Q: How does an antibody grip a site where greasy side chains sit among charges of both signs? The target is small nuclear ribonucleoprotein Sm D2 from Taphrinomycotina, possibly a single domain of it, and the binder is an antibody Fv.

Target: MADLVNKPKGELTEAELARLEEYEFSSGPLSVLQQAVKNHDQVLINCRNNKKLLARVKAFDRHSNMVLENVKEMWTERRKTSSGKKGKPINRDRFISKMFLRGDGVVLVVRIPS

Starting design: VH: DVQLQESGPGLVKPSQSLSLTCSVTGYSITSRADWNWIRQFPGNKLEWMGYIYYSGSIYYNPSLKNRVSITRDTSKNQFFLKLNSVTAEDTARYYCTRSLLGITYWGQGTLVTVSA VL: DIVMTQSQKFMSTSVGDRVSITCKASQNVFRQVAWYQQKPGQSPKLLIYSFDIRYTGVPDRFTGSGSGTDFTLTINNMKSEDLADYFCQQFLSEPDTFGAGTKLELK

Co-folded model of the target and the binder:
């Protein structure tokens, strides 16, 4: 893995590039996830569907698949005004006691220390 | 419940290729998971051989160099192992497995003996 | 490759004992450790994943613990059906690697 990190991405095969991307994700976000689980911290997760999840991580893997507990799912909706332009944002949330989060849906993970 | 069943010849001659099929029921192999081949040698040592991810991405154990290939047929819900240029040291029980989040389901395994 | 080391190949034990099986990883595996039980003639059976989470149906007497690189499977109140081989595995980084196993035997 260290050798792949130092190669220009244009010189990598498709398989090498996929491994590098997983390594970079594993080295950064995985450390955050491990610390969050170790310390019983919440995490804030930005998802590709523009929703945010505030949750505790029960389990995770190298692909950033996760089992989450006590999830507050949050998103913003905007209504169109009578002129067709976006109106002011309305914040929505819901509670999910337990959920599976696909790793490919994760954009960013932030640990919220207790 | 997911069920995995290995099949293939139990006896292979040296220098030939070993080919195995994993038939999967109760779950689609295009569903999110690692679809692995793992072998267990006499003396119980376990060796991960590689996986095909649900997306089709493939990862091999470098210790097998270019001898191993893993493929799948999604229409039959099967994935396959091919190991080239076998020797007696490739005699092992071969398992196919499904892994997600460290949760692994194992097939029953099939014994493959490499002998003249 | 991440090397998983189970330093004890055999452990002698008695019914009712508390048994601890250790596994060392050659580098931090970020909690990505699983433990398996294998009885003669059977496939490995998952006991613990994510280093300390019991898989569904696994008796409470099995517990996982550890930190960083040092991991332990503990069997409290050992029963005769627990006589088996035990393996640790890391699933953080390809290639996945297993410990060489620890066989529990009766004294």

A: It has to cover the nonpolar surface while finding partners for the polar groups it buries. All structures and binding effects here are computed rather than measured, and may be mistaken. Numbering is sequential along each chain. Binder residues are marked heavy or light, and unmarked ones belong to the target.

Q: What does heavy L100I + light L92R do?

A: Predicted binding is weaker. Heavy Leu100 starts against Asn65 and light Leu92 against the helical Leu30, but the variant has no reliable pose. Branching near the backbone or a new charge beside Leu30 could be responsible.

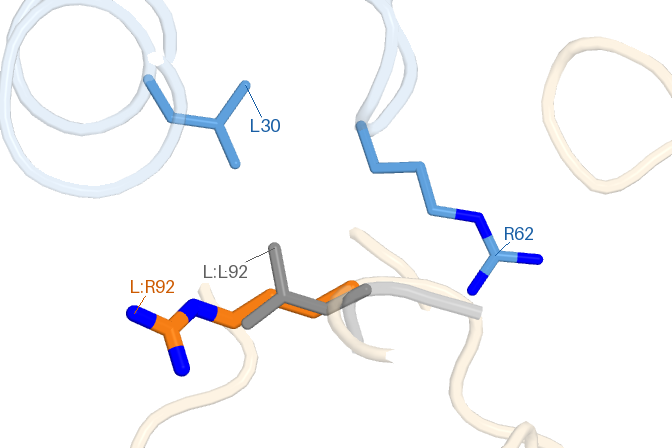
Light L92R overlaid on the earlier pose near Leu30 and Arg62, with the old side chain gray, the new one orange and target residues blue. Dashes in these pictures mark polar contacts in a single prediction; only those that persist from model to model count as bonds in the text.

Q: And light R31I + light S93D?

A: The pair is predicted to be tolerated. In CDR-L1, light Ile31 keeps the arginine's contact with Val37 and trades Gln34 for Phe60, while light residue 93 still only grazes Arg62. Heavy Arg32 and heavy Tyr53 gain contacts with Asn65, but with no net benefit, the start remains the working design.

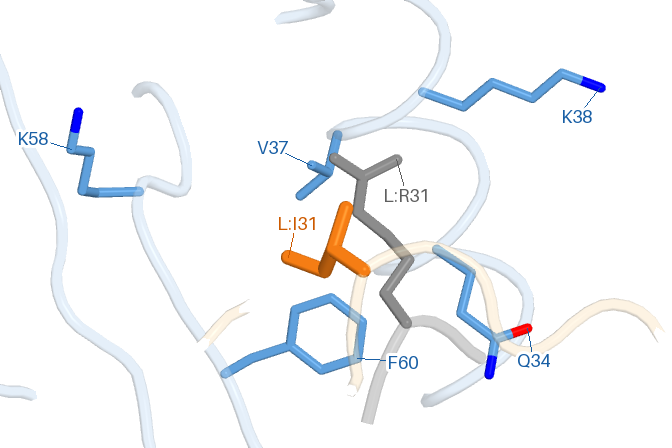
Light R31I with Gln34, Val37 and Phe60.

Q: How about heavy R32A + heavy L100R?

A: Predicted binding is about the same, so neither is kept. Heavy Arg32 in CDR-H1 forms a salt bridge with Asp104, hydrogen-bonds to Asn65 and packs against Phe100 and Arg102, whose positive charge it shares. Alanine gives up nearly all of this, and heavy Arg100 lies against Phe100 instead of Asn65. Relief of repulsion may offset the losses.

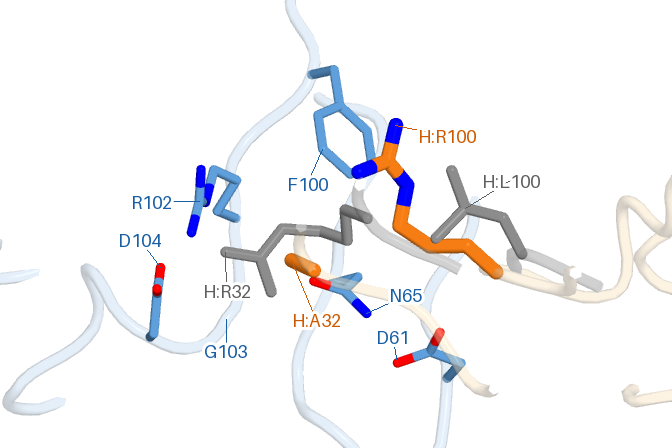
Heavy R32A + heavy L100R with Asn65, Phe100, Arg102 and Asp104.

Q: What happens with heavy Y51W?

A: This is expected to be a weaker binder. Heavy Tyr51 in CDR-H2 only brushes Arg62 and His63, and tryptophan leaves the pose uncertain. The larger ring may not fit beside that loop.

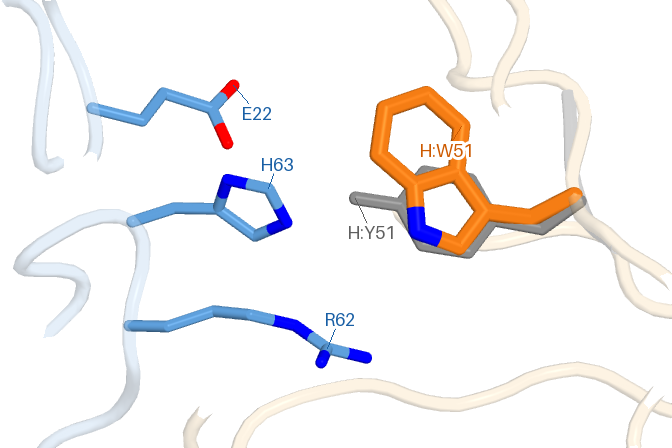
Heavy Y51W overlaid on the earlier pose near Arg62 and His63.

Q: And light E94D?

A: It is predicted to be damaging. Light Glu94 in CDR-L3 packs against Arg62 and forms a salt bridge with it, whereas the variant cannot be placed with confidence. Aspartate keeps the charge but is one carbon shorter, suggesting that reach matters.

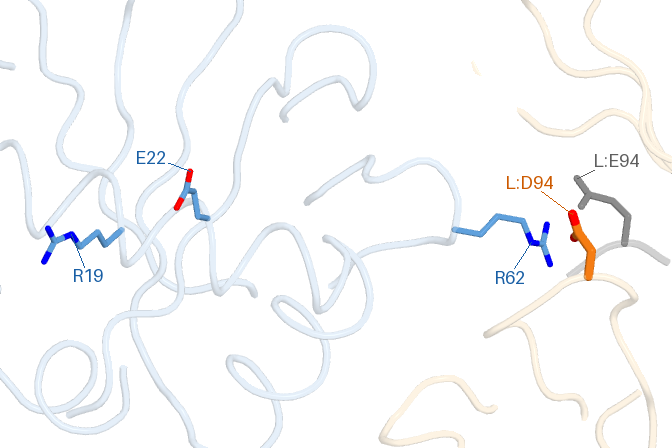
Light E94D with Arg19, Glu22 and Arg62.

Q: What about light R31V?

A: Predicted binding is essentially unchanged. Valine keeps the contact with Val37 and loses the one with Gln34, so a small nonpolar group seems sufficient in this setting. The working design stays as it is.

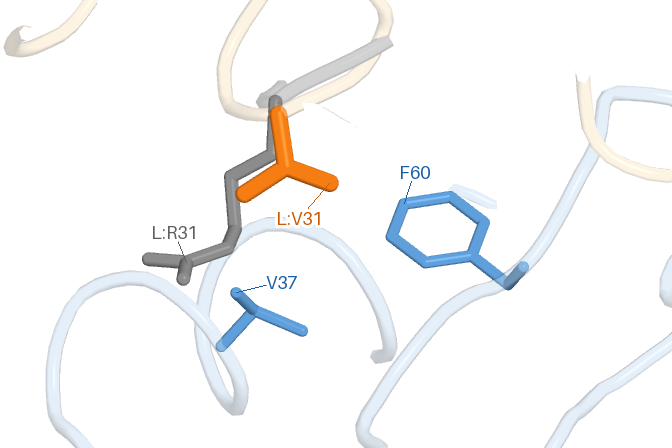
Light R31V near Val37 and Phe60, with the old binder overlaid on the new pose.

Q: How does heavy L101Q + light F91L fare?

A: It is predicted to bind more weakly. Heavy Leu101 in CDR-H3 nestles among Phe60, Asp61, Asn65 and Phe100, with a backbone hydrogen bond to Asp61, and the backbone of light Phe91 bonds to Arg62. No dependable pose emerges for the variant. A polar amide probably suits that aromatic patch poorly, though neither substitution is isolated.

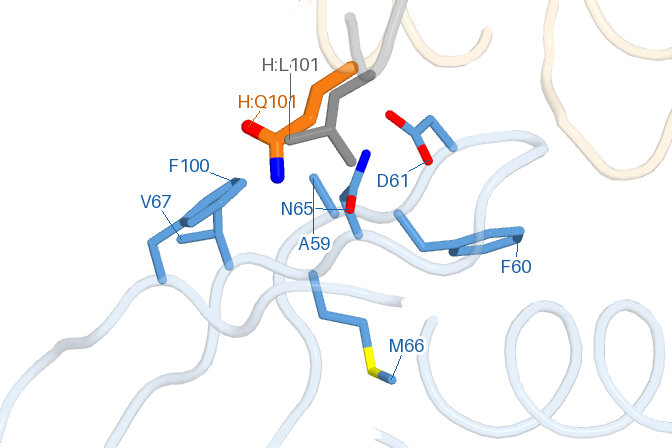
Heavy L101Q with Phe60, Asp61, Asn65 and Phe100.

Q: And light S93D alone?

A: It is predicted to be tolerated, with no gain, and is not kept. Like the serine, the aspartate hardly reaches Arg62. An opposite charge nearby apparently offers little without the geometry for a salt bridge.

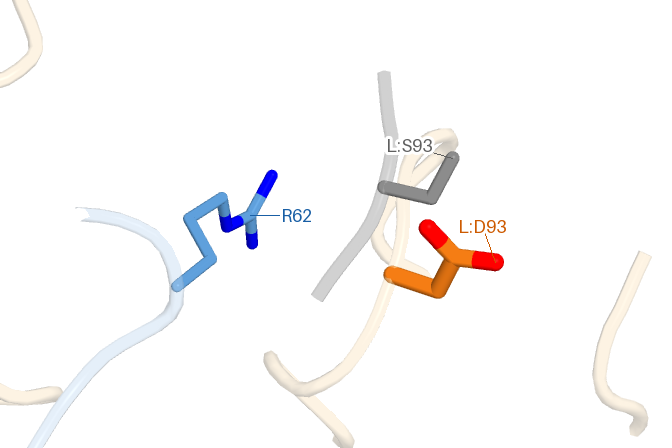
Light S93D with Arg62.

Q: What does heavy Y53I do?

A: Predicted binding is weaker. Heavy Tyr53 in CDR-H2 rests against His63, and with isoleucine the binding arrangement becomes unclear. A flat ring plausibly matches the histidine better than a branched chain does.

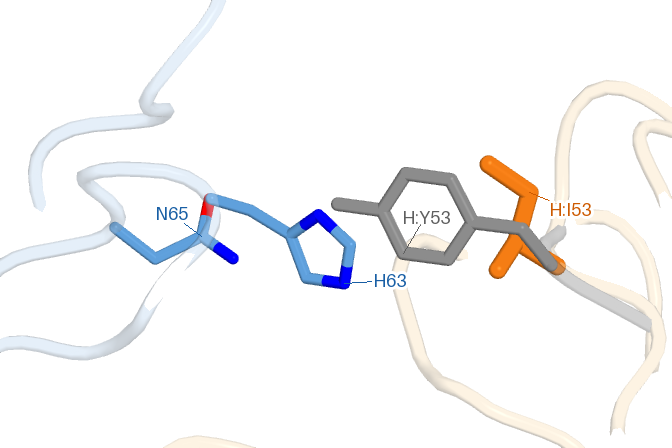
Heavy Y53I overlaid on the earlier pose near His63 and Asn65.

Q: What about light F91G + light L92G?

A: The variant is predicted to bind far more tightly and becomes the working design. Light Gly91 retains the backbone hydrogen bond to Arg62, while light Gly92 largely gives up Leu30. New hydrogen bonds join heavy Tyr53 to Asn65 and light Asn28 to Gln34, although heavy Leu100 loses its packing on Asn65 and light Phe30 its packing on Gln34. A slimmer, more flexible CDR-L3 may let the other loops settle better, but neither glycine can be credited alone.

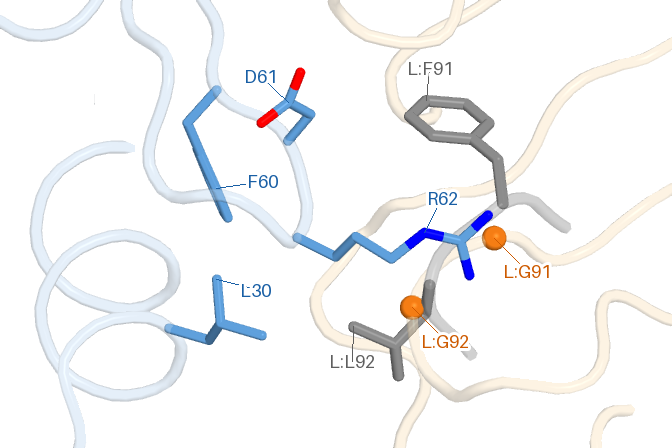
Light F91G + light L92G with Leu30, Phe60, Asp61 and Arg62.

Q: And heavy Y51G + light D96E?

A: Predicted binding is much weaker, and no convincing pose remains. Light Asp96 in CDR-L3 forms a salt bridge with Arg62, which a longer acid may misalign. Removing the heavy Tyr51 ring could also leave a gap beside Arg62 and His63.

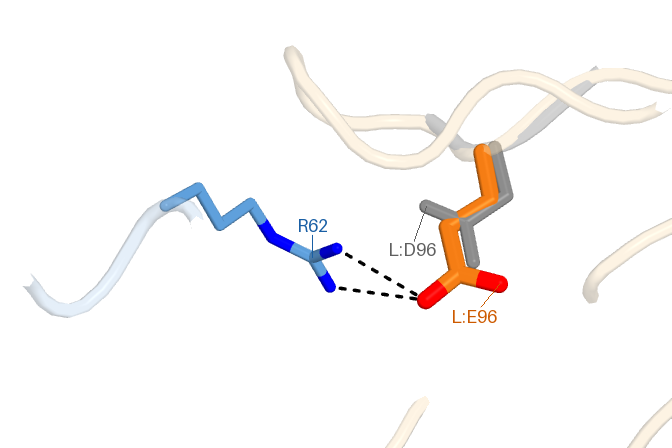
Light D96E with Arg62.

Q: How about light V29P + light F30N?

A: This is expected to be a weaker binder. Light residue 29 has no lasting target contact in either form, while light Asn30 meets Gln34 in place of the ring's partners, Leu30 and Ser31. Light Arg31 gains Phe60 and light Ile53 gains Lys58, but the hydrogen bonds from heavy Tyr53 to Asn65 and light Asn28 to Gln34 disappear. Lost nonpolar cover or a loop stiffened by proline could explain it.

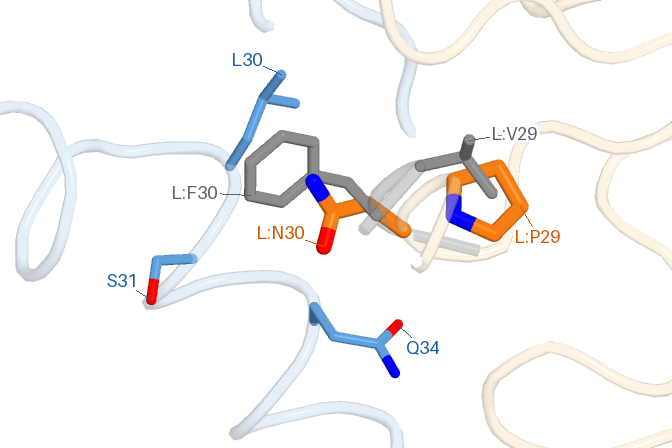
Light V29P + light F30N with Leu30, Ser31 and Gln34.

Q: And light F30N + light D96E?

A: The combination is predicted to be severely damaging. It alters both the ring against Leu30 and Ser31 and the acid paired with Arg62, and its placement is uncertain. Both variants containing light D96E fare very poorly, which casts suspicion on that substitution without isolating it.

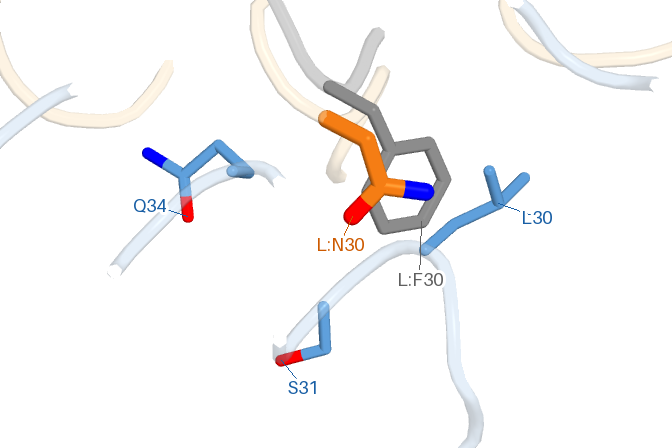
Light F30N with Leu30, Ser31 and Gln34.

Q: What does light R31I do on this working design?

A: It is predicted to bind far more weakly. Light Arg31 here packs against Gln34, and isoleucine yields no trustworthy pose. Isoleucine, alongside light S93D, and valine are both tolerated in the starting design, so the glycines may change what this position needs. The contacts do not explain how.

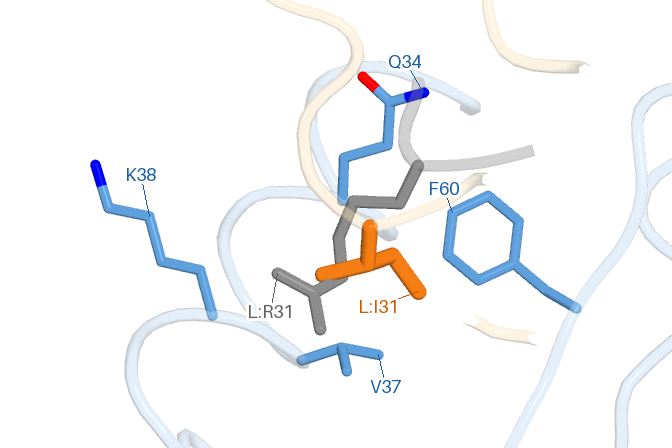
Light R31I with Gln34, Val37, Lys38 and Phe60.

Q: What about heavy R32I?

A: It is predicted to be advantageous and joins the working design. Isoleucine still packs against Phe100 and Arg102, but surrenders the Asp104 salt bridge and the Asn65 contacts. Heavy Tyr54 now packs against and hydrogen-bonds to Arg102, and heavy Tyr51 meets His63. The likely benefit is removing a repelling charge while keeping the packing that alanine loses.

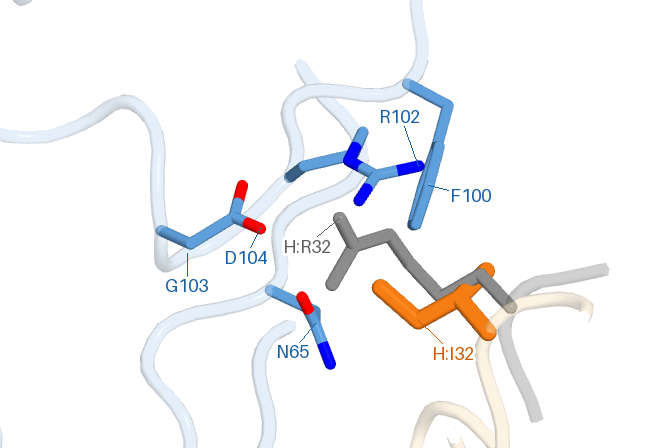
Heavy R32I with Asn65, Phe100, Arg102 and Asp104.

Q: And light F30E + light Q32F?

A: Predicted binding is far weaker. Light Glu30 contacts Gln34 rather than Leu30 and Ser31. Light Phe32 lies against Phe60 and Asp61, but cannot make the glutamine's hydrogen bond to the Phe60 backbone. Light Asn28 also loses its bond to Gln34. Each new side chain seems mismatched in polarity.

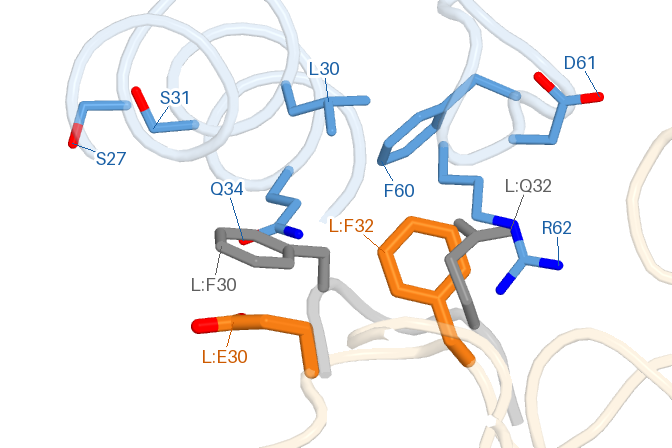
Light F30E + light Q32F with Leu30, Ser31, Gln34 and Phe60.

Q: How does heavy I32Q + light E94W fare?

A: It is expected to be a weaker binder. Heavy Gln32 keeps Phe100 and gains packing and a hydrogen bond with Asn65, but leaves Arg102, and heavy Tyr53 loses its own bond to Asn65. Light Trp94 scarcely meets Arg62 and forms no salt bridge. That loss fits the light E94D result, though either substitution may contribute.

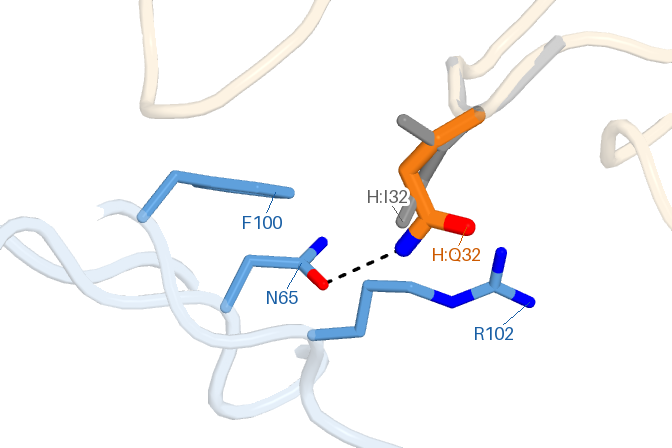
Heavy I32Q with Asn65, Phe100 and Arg102.

Q: And light F30E alone?

A: It is predicted to bind more weakly. Glutamate only skims Leu30, Ser31, Gln34 and Phe60, where phenylalanine packs against the first two. This helix surface appears to prefer a nonpolar ring. The drop is smaller than with light Q32F included, suggesting that substitution adds its own cost.

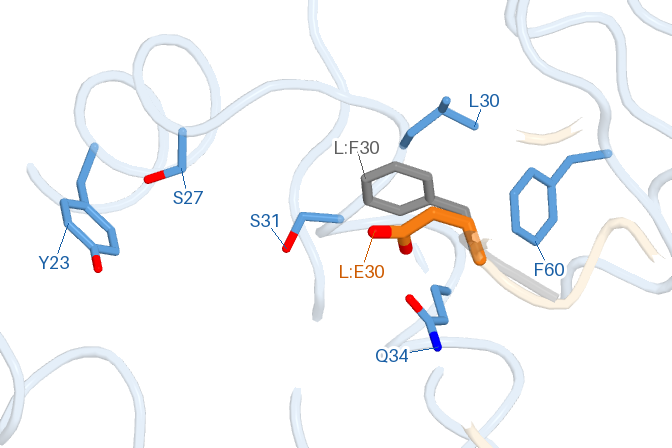
Light F30E with Leu30, Ser31, Gln34 and Phe60.

Q: Which design is best overall?

A: The one carrying light F91G + light L92G + heavy R32I. It is predicted to bind far more tightly than the start, with moderate confidence in the modelled interface.

Final design: VH: DVQLQESGPGLVKPSQSLSLTCSVTGYSITSIADWNWIRQFPGNKLEWMGYIYYSGSIYYNPSLKNRVSITRDTSKNQFFLKLNSVTAEDTARYYCTRSLLGITYWGQGTLVTVSA VL: DIVMTQSQKFMSTSVGDRVSITCKASQNVFRQVAWYQQKPGQSPKLLIYSFDIRYTGVPDRFTGSGSGTDFTLTINNMKSEDLADYFCQQGGSEPDTFGAGTKLELK

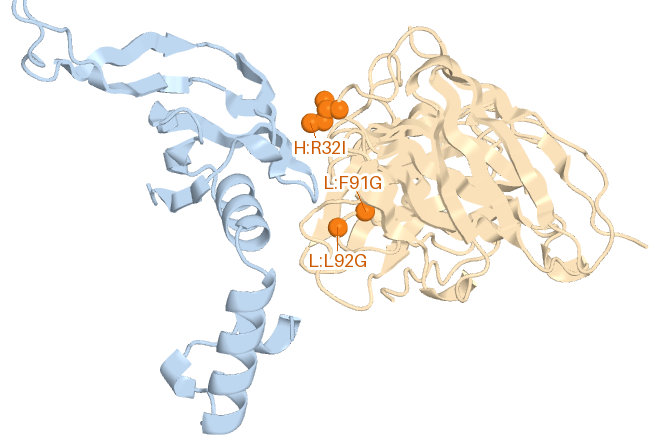
The final complex, with the target pale blue, the binder pale orange and side chains that differ from the start as orange spheres.

Q: What does this target want from a binder?

A: The predictions favor acids of the right length around Arg62: light Glu94 and light Asp96, joined in the final model by heavy Asp34. They favor glycines together at light 91 and 92, with the backbone bond to Arg62 intact. Tyrosines suit heavy 51 and 53 beside His63, and heavy Tyr54 bonds to Arg102 and Asp104.

Nonpolar packing comes from heavy Leu101 between Phe60 and Phe100, heavy Ile32 against Phe100 and Arg102, and light Phe30 against Leu30. Light Gln32 supplies a hydrogen bond to the Phe60 backbone, and light Arg31 is best retained once the glycines are present.

The predictions argue against resizing the acids at Arg62, placing polar groups at light 30, and keeping a positive charge at heavy 32 beside Arg102. The cautions about light 96 and heavy 101 are less certain, since they rest only on paired substitutions.